How does an antibody grip a surface where long, charged side chains lie among small hydrophobic patches? Each charge it buries needs a partner to replace the lost water, and each patch needs a side chain that fits. That is our problem with this target, the protein component of bacterial ribonuclease P.

Here is the target: MGKLSERLTKKEIDELMREGIKIREKSLTFIYKKKESLKVAFIPVGTKKAVERNRLKRKVREIFLKYQDSFKKIWIAIIIPPFVIKRDNLVISKDFERFLWRLKNEEVDININ

And here is our starting antibody Fv: VH: QVQLQESGPGLVKPSETLSLTCTVSGFSVSDYNLHWVRQAPGKGLEWLGVIYHSGDTSYNTPFTSRLTISVDTSKNQFSLKLSSVTAADTAVYYCARENQRASDHWGQGTLVTVSS VL: EIVLTQSPDFQSVTPKEKVTITCRASQSVYYFLHWYQQKPDQSPKLLIKHADILESGIPSRFSGSGSGTDFTLTINSLEAEDAATYYCQQSLMWPDTFGQGTKLEIK

Backbone model:
């Protein structure tokens, strides 16, 4: 069973949305800041029904857990559009892999800055 | 310096394919999400689509059957093809670079007229 | 898709005046709202990113504010060269969308 990440509070989400680095991939948008621990929020957008929002969150959370150990000292907000409910899990997984690749490469750039 | 430049034919016949190339300098096409946006004469801006740094694409719904965006990394270029054009496709076409979700650099634009 | 509605569509303004342009989104876009300036016969130019961050090289008389659904672009002391059409754009969710534009003219 994978390790559970801590949840972001509403205040922490607001900070992240305002100040975070934003990376748009094909299915998901990732907003992140370097921090002392791993915290994640799953944020469905464009979906009003609570049942549909919870299904979107659950789908993406289950995929995230496969990559959880690759994330350290980072807060992440994951923006989830409605079409993701029907998107193949392998396509969603590629977004996480591309995000991880970008994090590693941007860490080099950030160190220069 | 970051620069983008659109090129291609300024006149296209109806039912044919509109083909444009954006040549970039000062950055690699493989490092950024890159957009095509158009503007019909006297009208506002219309987003057409994006090619991701990964090579995947996303297109605006009305264009999904007619639009192809592609990249040539060896030439540091990305391209637009829009098939089955009509007079409604007459517009100035812009390429743009996305940085932190905003289009921070734009080409000068090229007018394409669809006419018999 | 997210619809952006700007107000006003057109405004004739006097130099040195303060100008306010609004953009309303059909649903929350958080801070993923950007402002562009387009002068006649020119390409769009990024002014404000992420609601309130001034792009490098843009004069400080330009500022942005807002979050969620309601956003404002302000020009504190209008200059003659600010005559242009201004567009807001959201980048929260595909497809990207633009407001219909606000044209500013100098009296």
């Amino acid at each position: 069973m994978g390790k559970l990440s801590e949840r972001l509070t509403k205040k922490e989400i607001d900070e992240l949305m305002r100040e975070g680095i934003k990376i748009r991939e094909k299915s998901l948008t990732f907003i992140y800041k370097k921090k002392e621990s791993l915290k994640v929020a799953f944020i469905p957008v464009g979906t009003k029904k609570a049942v549909e929002r919870n299904r979107l969150k659950r789908k993406v959370r289950e995929i995230f857990l496969k990559y959880q150990d690759s994330f350290k000292k980072i807060w992440i907000a994951i923006i989830i559009p409605p079409f993701v409910i029907k998107r193949d899990n392998l396509v969603i997984s590629k977004d996480f892999e591309r995000f991880l690749w970008r994090l590693k490469n941007e860490e080099v750039d950030i160190n220069i800055n | 310096q970051v620069q983008l430049q659109e090129s291609g034919p300024g006149l296209v016949k109806p039912s044919e394919t509109l083909s444009l190339t954006c040549t970039v300098s000062g950055f690699s096409v493989s490092d950024y999400n890159l957009h095509w946006v158009r503007q019909a004469p006297g009208k506002g801006l219309e987003w057409l689509g994006v090619i991701y740094h990964s090579g995947d694409t996303s297109y605006n719904t009305p264009f999904t059957s007619r639009l192809t965006i592609s990249v040539d990394t060896s030439k540091n270029q990305f391209s637009l093809k829009l098939s089955s054009v009509t007079a409604a496709d007459t517009a100035v076409y812009y390429c743009a670079r996305e940085n932190q979700r905003a289009s921070d650099h734009w080409g000068q634009g090229t007018l394409v007229t669809v006419s018999s | 898709e997210i619809v952006l509605t700007q107000s006003p569509d057109f405004q004739s303004v006097t130099p040195k005046e303060k100008v306010t342009i609004t953009c309303r989104a059909s649903q929350s876009v958080y801070y993923f709202l950007h402002w562009y300036q387009q002068k006649p016969d020119q390409s769009p130019k990024l002014l404000i990113k992420h609601a309130d961050i001034l792009e490098s090289g843009i004069p400080s008389r330009f500022s942005g504010s807002g979050s969620g659904t309601d956003f404002t672009l302000t020009i504190n002391s209008l200059e003659a060269e600010d005559a242009a059409t201004y567009y807001c754009q959201q980048s929260l969710m595909w497809p990207d969308t633009f407001g219909q534009g606000t044209k500013l003219e100098i009296k």

Every structure and every change in binding here is computed, and none is measured. Binder residues carry H: or L: for the heavy or light chain, numbered sequentially along each; target residues have no prefix. Each step mutates the parent sequence, the best design so far.

## Step 1: L:Leu92 and L:Met93

We begin in CDR-L3 with L:Leu92Phe + L:Met93Ser. The leucine rests on Val45, the methionine on Gly46, Pro81 and Pro82. Adding these mutations is predicted to make binding much weaker. No reliable complex emerges, so we cannot separate their effects, and the parent sequence stays.

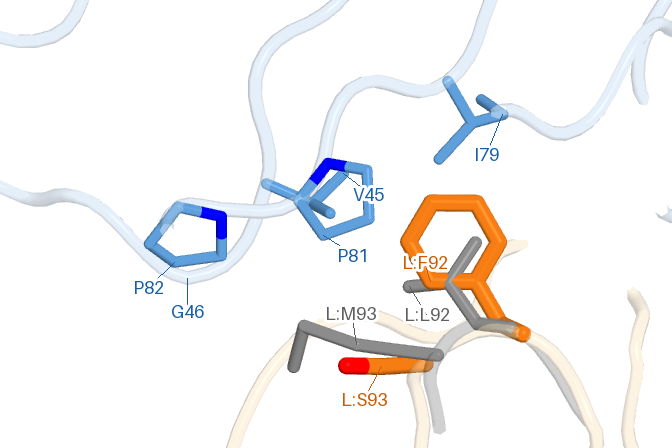
L:Leu92Phe + L:Met93Ser overlaid on the parent's pose near Val45, Gly46 and Pro81, with old side chains gray, new ones orange and target residues blue. In every panel, a dashed line is a polar contact in that particular model; the text goes by what most predictions agree on, which may be fewer bonds.

## Step 2: H:Asp56

H:Asp56Trp replaces a CDR-H2 aspartate that lies against Lys26 and forms a salt bridge with Arg98. Predicted affinity is far lower than the parent's. The tryptophan cannot be placed with confidence, but a bulky neutral ring plausibly suits these two positive neighbours poorly.

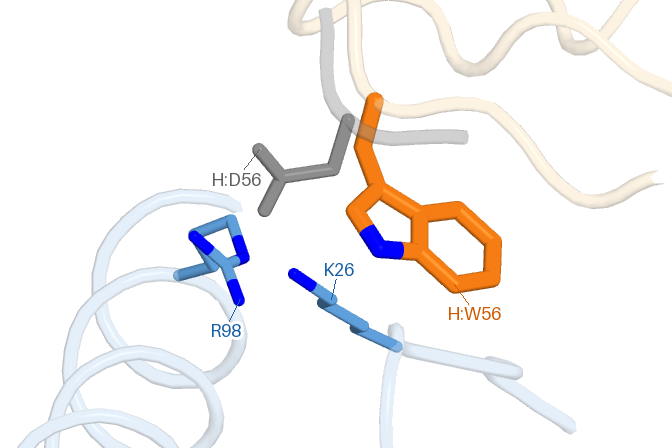
H:Asp56Trp beside Lys26 and Arg98.

## Step 3: H:Arg101

In CDR-H3, H:Arg101Tyr changes an arginine pressed against Lys22 and Arg24. This is expected to be a much better binder, and it becomes the parent sequence. The tyrosine hydrogen-bonds to the backbone of Gly20, while L:His50 trades its Lys22 contact for bonds to the backbone of Met17 and Arg18. Removing a positive charge from beside two others probably helps too.

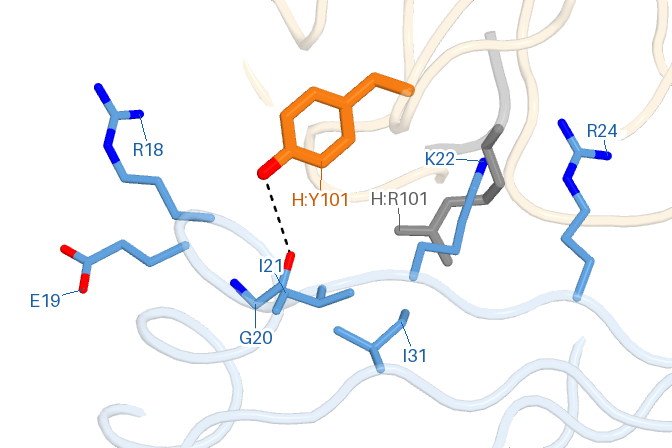
H:Arg101Tyr among Gly20, Lys22 and Arg24.

## Step 4: L:Leu92

L:Leu92Asn puts an amide in place of the leucine, which now touches Ile79. We expect this to weaken binding greatly, so the parent stays. There is no dependable pose, but since the two side chains are similar in size, lost hydrophobic character is the likely cause.

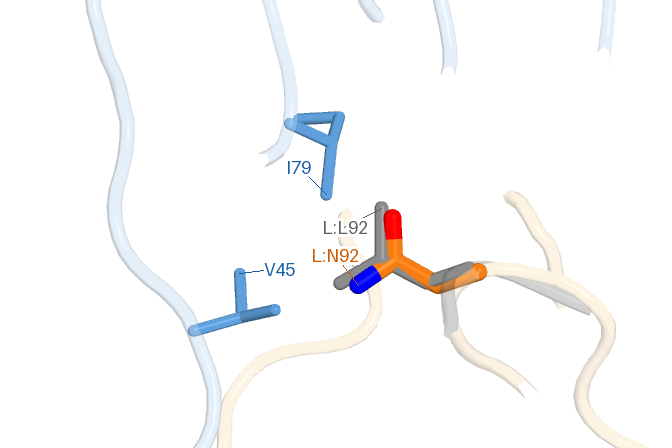
L:Leu92Asn overlaid on the parent's pose near Val45 and Ile79.

## Step 5: L:Tyr31 and L:Met93

Next comes L:Tyr31Asn + L:Met93Asn. The CDR-L1 tyrosine hydrogen-bonds to Asp14 and lies along Asp14, Met17 and Arg18 on a helix; the methionine touches Pro81. Computed affinity falls far below the parent's, and the pose is uncertain. Two short amides may cover too little surface, though neither can be blamed alone.

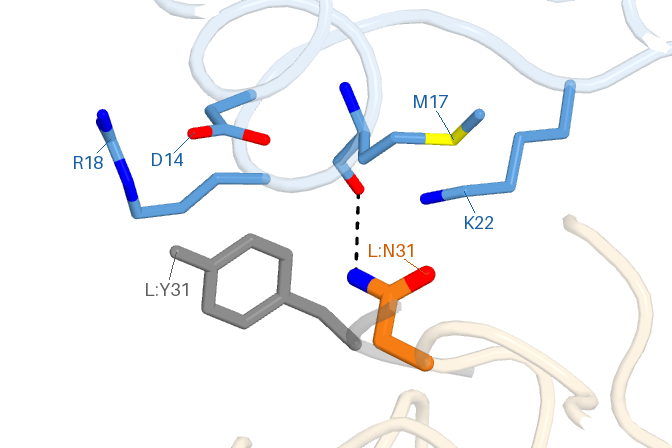
L:Tyr31Asn with Asp14, Met17 and Arg18.

## Step 6: L:His50 and L:Trp94

L:His50Glu + L:Trp94Glu introduces two acids. The histidine, in CDR-L2, bonds to the backbone of Met17 and Arg18, and the tryptophan lies against Arg24. The prediction is a much poorer binder. Yet both glutamates form salt bridges, L:Glu50 with Lys22 and L:Glu94 with Arg24. Those apparently cannot repay the lost tryptophan packing and backbone bonds, including the one from H:Tyr101 to Gly20.

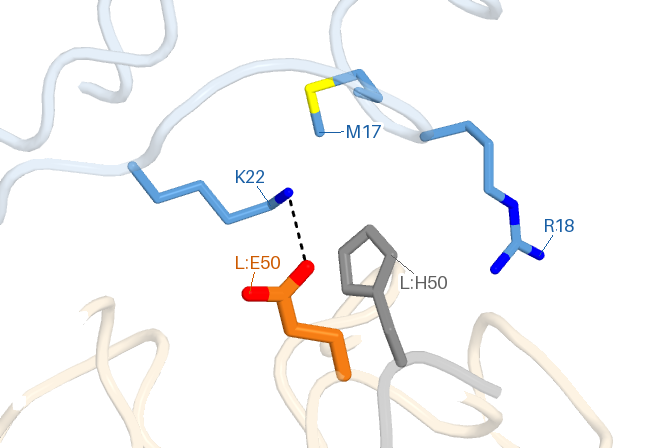
L:His50Glu near Met17, Arg18 and Lys22.

## Step 7: L:Trp94

L:Trp94Lys exchanges that same ring on Arg24 for a positive side chain. This is predicted to loosen binding considerably. The lysine reaches the backbone of Lys26 and touches Phe83, but its position no longer covers Arg24, and L:Tyr31 loses Asp14. Repulsion from the arginine may be responsible.

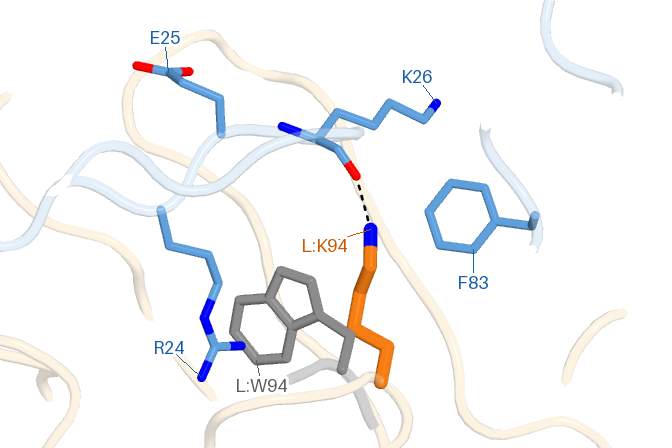
L:Trp94Lys with Arg24, Lys26 and Phe83.

## Step 8: H:Asp56 and L:Asp96

H:Asp56Gln + L:Asp96Ala neutralizes the aspartates paired with Arg98 and Arg24, respectively. Against the parent, modelled affinity is far lower. No trustworthy structure results, but we can infer that at least one of these salt bridges matters.

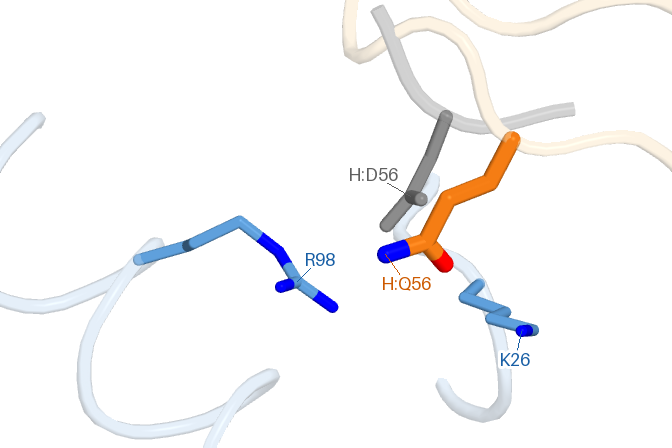
H:Asp56Gln beside Lys26 and Arg98.

## Step 9: L:Tyr30 and L:Tyr31

Now take L:Tyr30Met + L:Tyr31Trp. Both tyrosines touch Met17, and the second also holds Asp14 and Arg18. We expect a far poorer binder than the parent. The methionine contacts Met17 and Ile79, but the tryptophan keeps only Met17, and L:His50 loses its backbone bonds. A looser hold on the helix seems the likely cost.

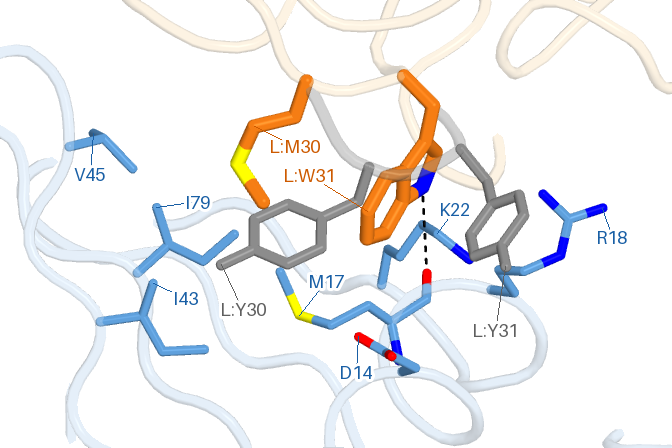
L:Tyr30Met + L:Tyr31Trp near Asp14, Met17, Arg18 and Ile79.

## Step 10: L:Tyr30 and L:Met93

L:Tyr30Trp + L:Met93Ser changes the tyrosine on Met17 and the methionine on Pro81. Together they should leave predicted binding about the same, so we keep the parent sequence. The tryptophan spans Ile13, Met17 and Ile43, and the serine touches Val45. Either both are tolerated, or a gain at one offsets a loss at the other.

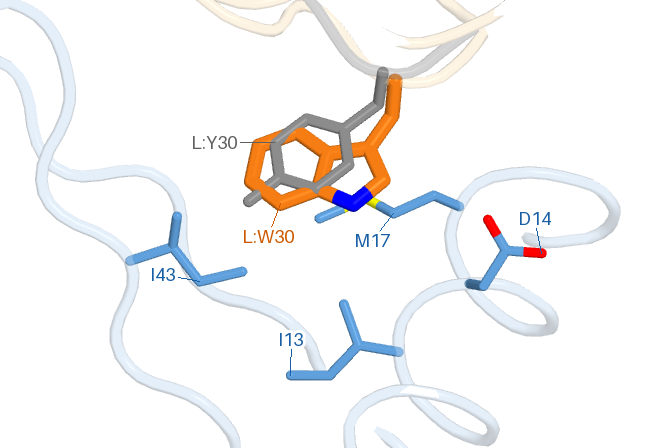
L:Tyr30Trp with Ile13, Met17 and Ile43.

## Step 11: L:Asp52

L:Asp52Ser replaces a CDR-L2 aspartate that forms a salt bridge with Arg18. Predicted affinity is higher, and we carry this mutation forward. The serine makes no lasting target contact, while the backbone of H:Tyr101 gains a hydrogen bond to Lys22. The contacts hardly explain the improvement; perhaps the bridge never repaid the cost of shedding water.

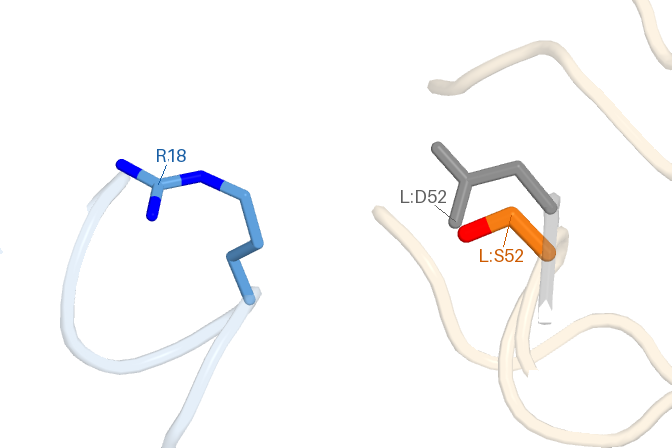
L:Asp52Ser beside Arg18.

## Step 12: L:Tyr31 and L:Asp96

L:Tyr31Glu + L:Asp96Tyr alters the tyrosine on Asp14, Met17 and Arg18, along with an aspartate paired with Arg24. This is computed to be a much poorer binder, with no convincing pose. An acid next to Asp14 could be repelled, and Arg24 would lose a charged partner; either might account for it.

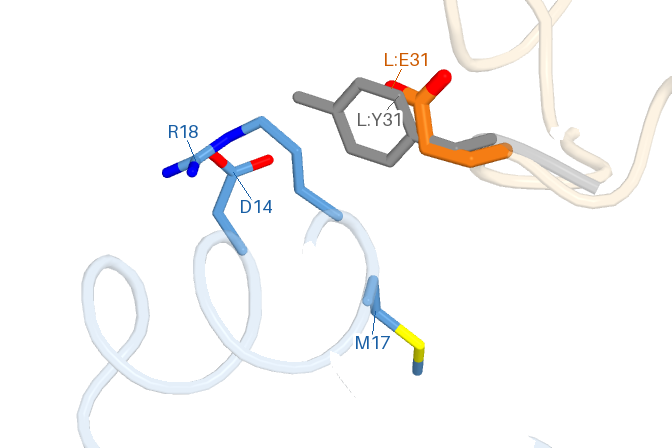
L:Tyr31Glu overlaid on the parent's pose near Asp14, Met17 and Arg18.

## Step 13: L:Leu92

With L:Leu92Ser we return to the leucine, here touching both Val45 and Ile79. The mutation is predicted to make binding much weaker. The complex is again uncertain, but serine and asparagine tell the same story: this patch seems to need a hydrophobic partner.

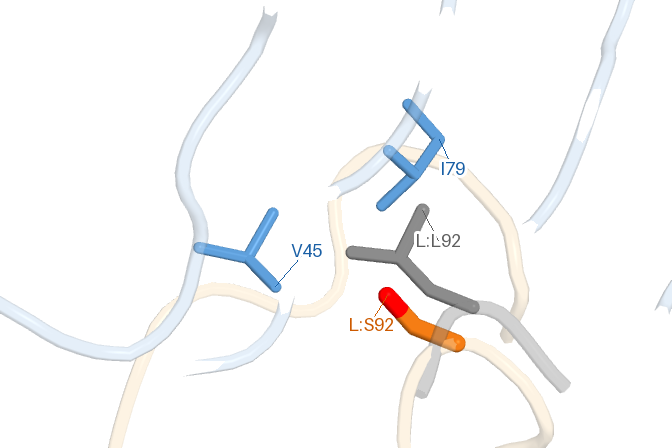
L:Leu92Ser with Val45 and Ile79.

## Step 14: H:Asp56 and H:Gln100

H:Asp56Glu + H:Gln100Tyr lengthens the acid by Lys26 and Arg98 and replaces a glutamine resting on Ile21. Expected affinity is far below the parent's. The glutamate bridges to both positive residues and the tyrosine keeps Ile21, but H:Thr57 loses its backbone bond to Lys26, and H:Tyr101 comes away from Lys22. One or both larger side chains may displace their neighbours.

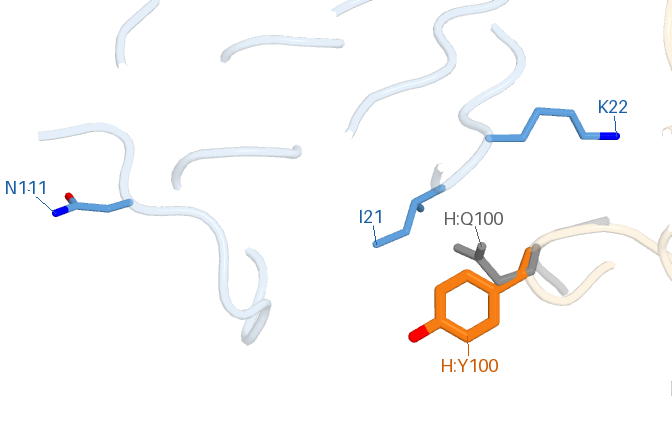
H:Gln100Tyr near Ile21 and Lys22.

## Step 15: H:His53 and L:His50

H:His53Asn + L:His50Val changes two histidines. The first hydrogen-bonds to Glu25 and Arg102, the second to the backbone of Met17 and Arg18. The prediction is a poorer binder than the parent. The asparagine only grazes Arg102 and the valine scarcely reaches Arg18, so the missing hydrogen bonds probably explain the decline.

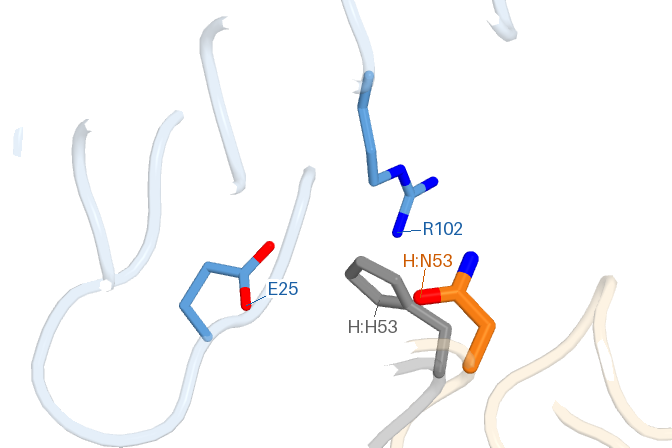
H:His53Asn with Glu25 and Arg102.

## Step 16: H:Asn99

H:Asn99Glu changes a CDR-H3 residue with no persistent target contact. Adding it is expected to weaken binding. The glutamate finds no steady partner either, yet H:Ser54 loses touch with Arg98, and H:Tyr101 with Lys22. The effect looks indirect, and the contacts do not reveal its cause.

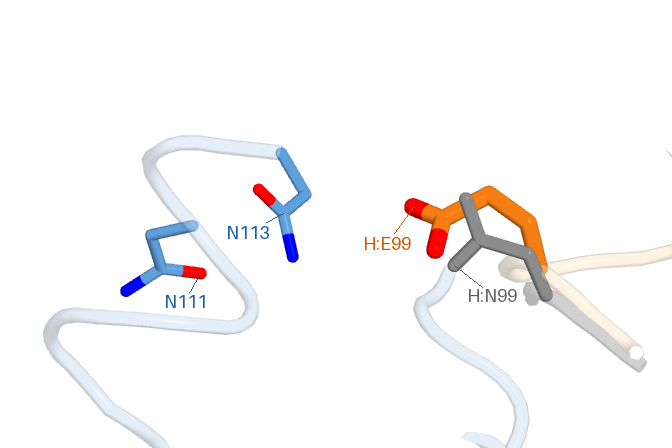
H:Asn99Glu with the target's Asn111 and Asn113.

## Step 17: H:Gln100 and L:Trp94

Consider H:Gln100Lys + L:Trp94Leu, replacing the glutamine on Ile21 and the tryptophan on Arg24. Modelled affinity is higher, and both mutations join the parent sequence. The lysine merely brushes Lys22, while the leucine still lies against Arg24. Elsewhere, H:His53 gains packing with Glu25, and L:Met93 with Gly46. A smaller nonpolar side chain may let the interface settle, but we cannot credit either mutation alone.

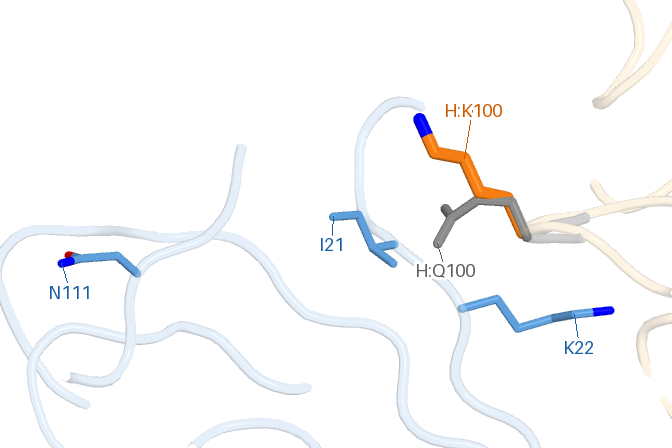
H:Gln100Lys near Ile21 and Lys22.

## Step 18: L:Ser91

L:Ser91Trp replaces a CDR-L3 serine whose backbone bonds to Lys22 and Arg24, and whose hydroxyl also bonds to Lys22. We expect a poorer binder, so the parent stays. The ring lies against both residues, but only the backbone bond to Lys22 survives, and H:Tyr101 loses its packing there. Bulk seems a poor trade for those hydrogen bonds.

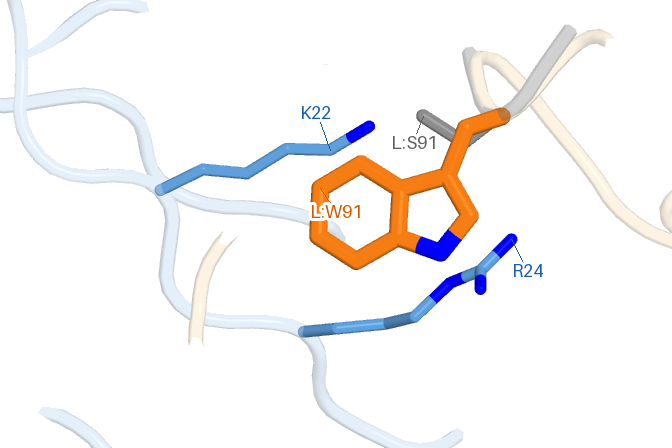
L:Ser91Trp beside Lys22 and Arg24.

## What this target wants

The best design overall carries H:Gln100Lys + H:Arg101Tyr + L:Asp52Ser + L:Trp94Leu. It is predicted to bind far better than the start, with a confidently modelled interface.

Here is its sequence: VH: QVQLQESGPGLVKPSETLSLTCTVSGFSVSDYNLHWVRQAPGKGLEWLGVIYHSGDTSYNTPFTSRLTISVDTSKNQFSLKLSSVTAADTAVYYCARENKYASDHWGQGTLVTVSS VL: EIVLTQSPDFQSVTPKEKVTITCRASQSVYYFLHWYQQKPDQSPKLLIKHASILESGIPSRFSGSGSGTDFTLTINSLEAEDAATYYCQQSLMLPDTFGQGTKLEIK

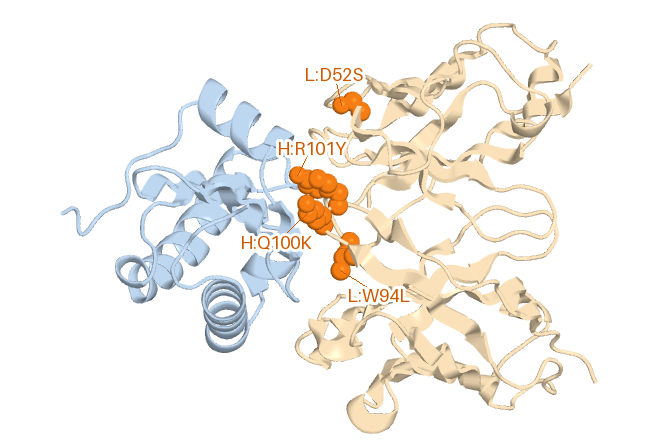
The whole final complex, with the target pale blue, the binder pale orange and side chains that differ from the start as orange spheres.

Around the target's strand residues Lys22 and Arg24, the predictions favor tyrosine over arginine at H:101, a small serine at L:91 and a nonpolar side chain at L:94. They favor keeping the acids H:Glu98 and L:Asp96 on Arg24 and, farther along the site, H:Asp56 on Arg98 and H:His53 on Glu25 and Arg102.

Along the helix bearing Met17, they favor rings that both pack and hydrogen-bond, L:Tyr31 and L:His50, with serine preferred to aspartate at L:52. On Val45 and Ile79, they favor leucine at L:92.

What they disfavor is a small polar residue at L:92, charge at L:94, an acid at H:99, and bulk at L:91 or H:56. They also caution us against collecting salt bridges: here, variants that gain them while losing backbone hydrogen bonds are predicted to bind more weakly.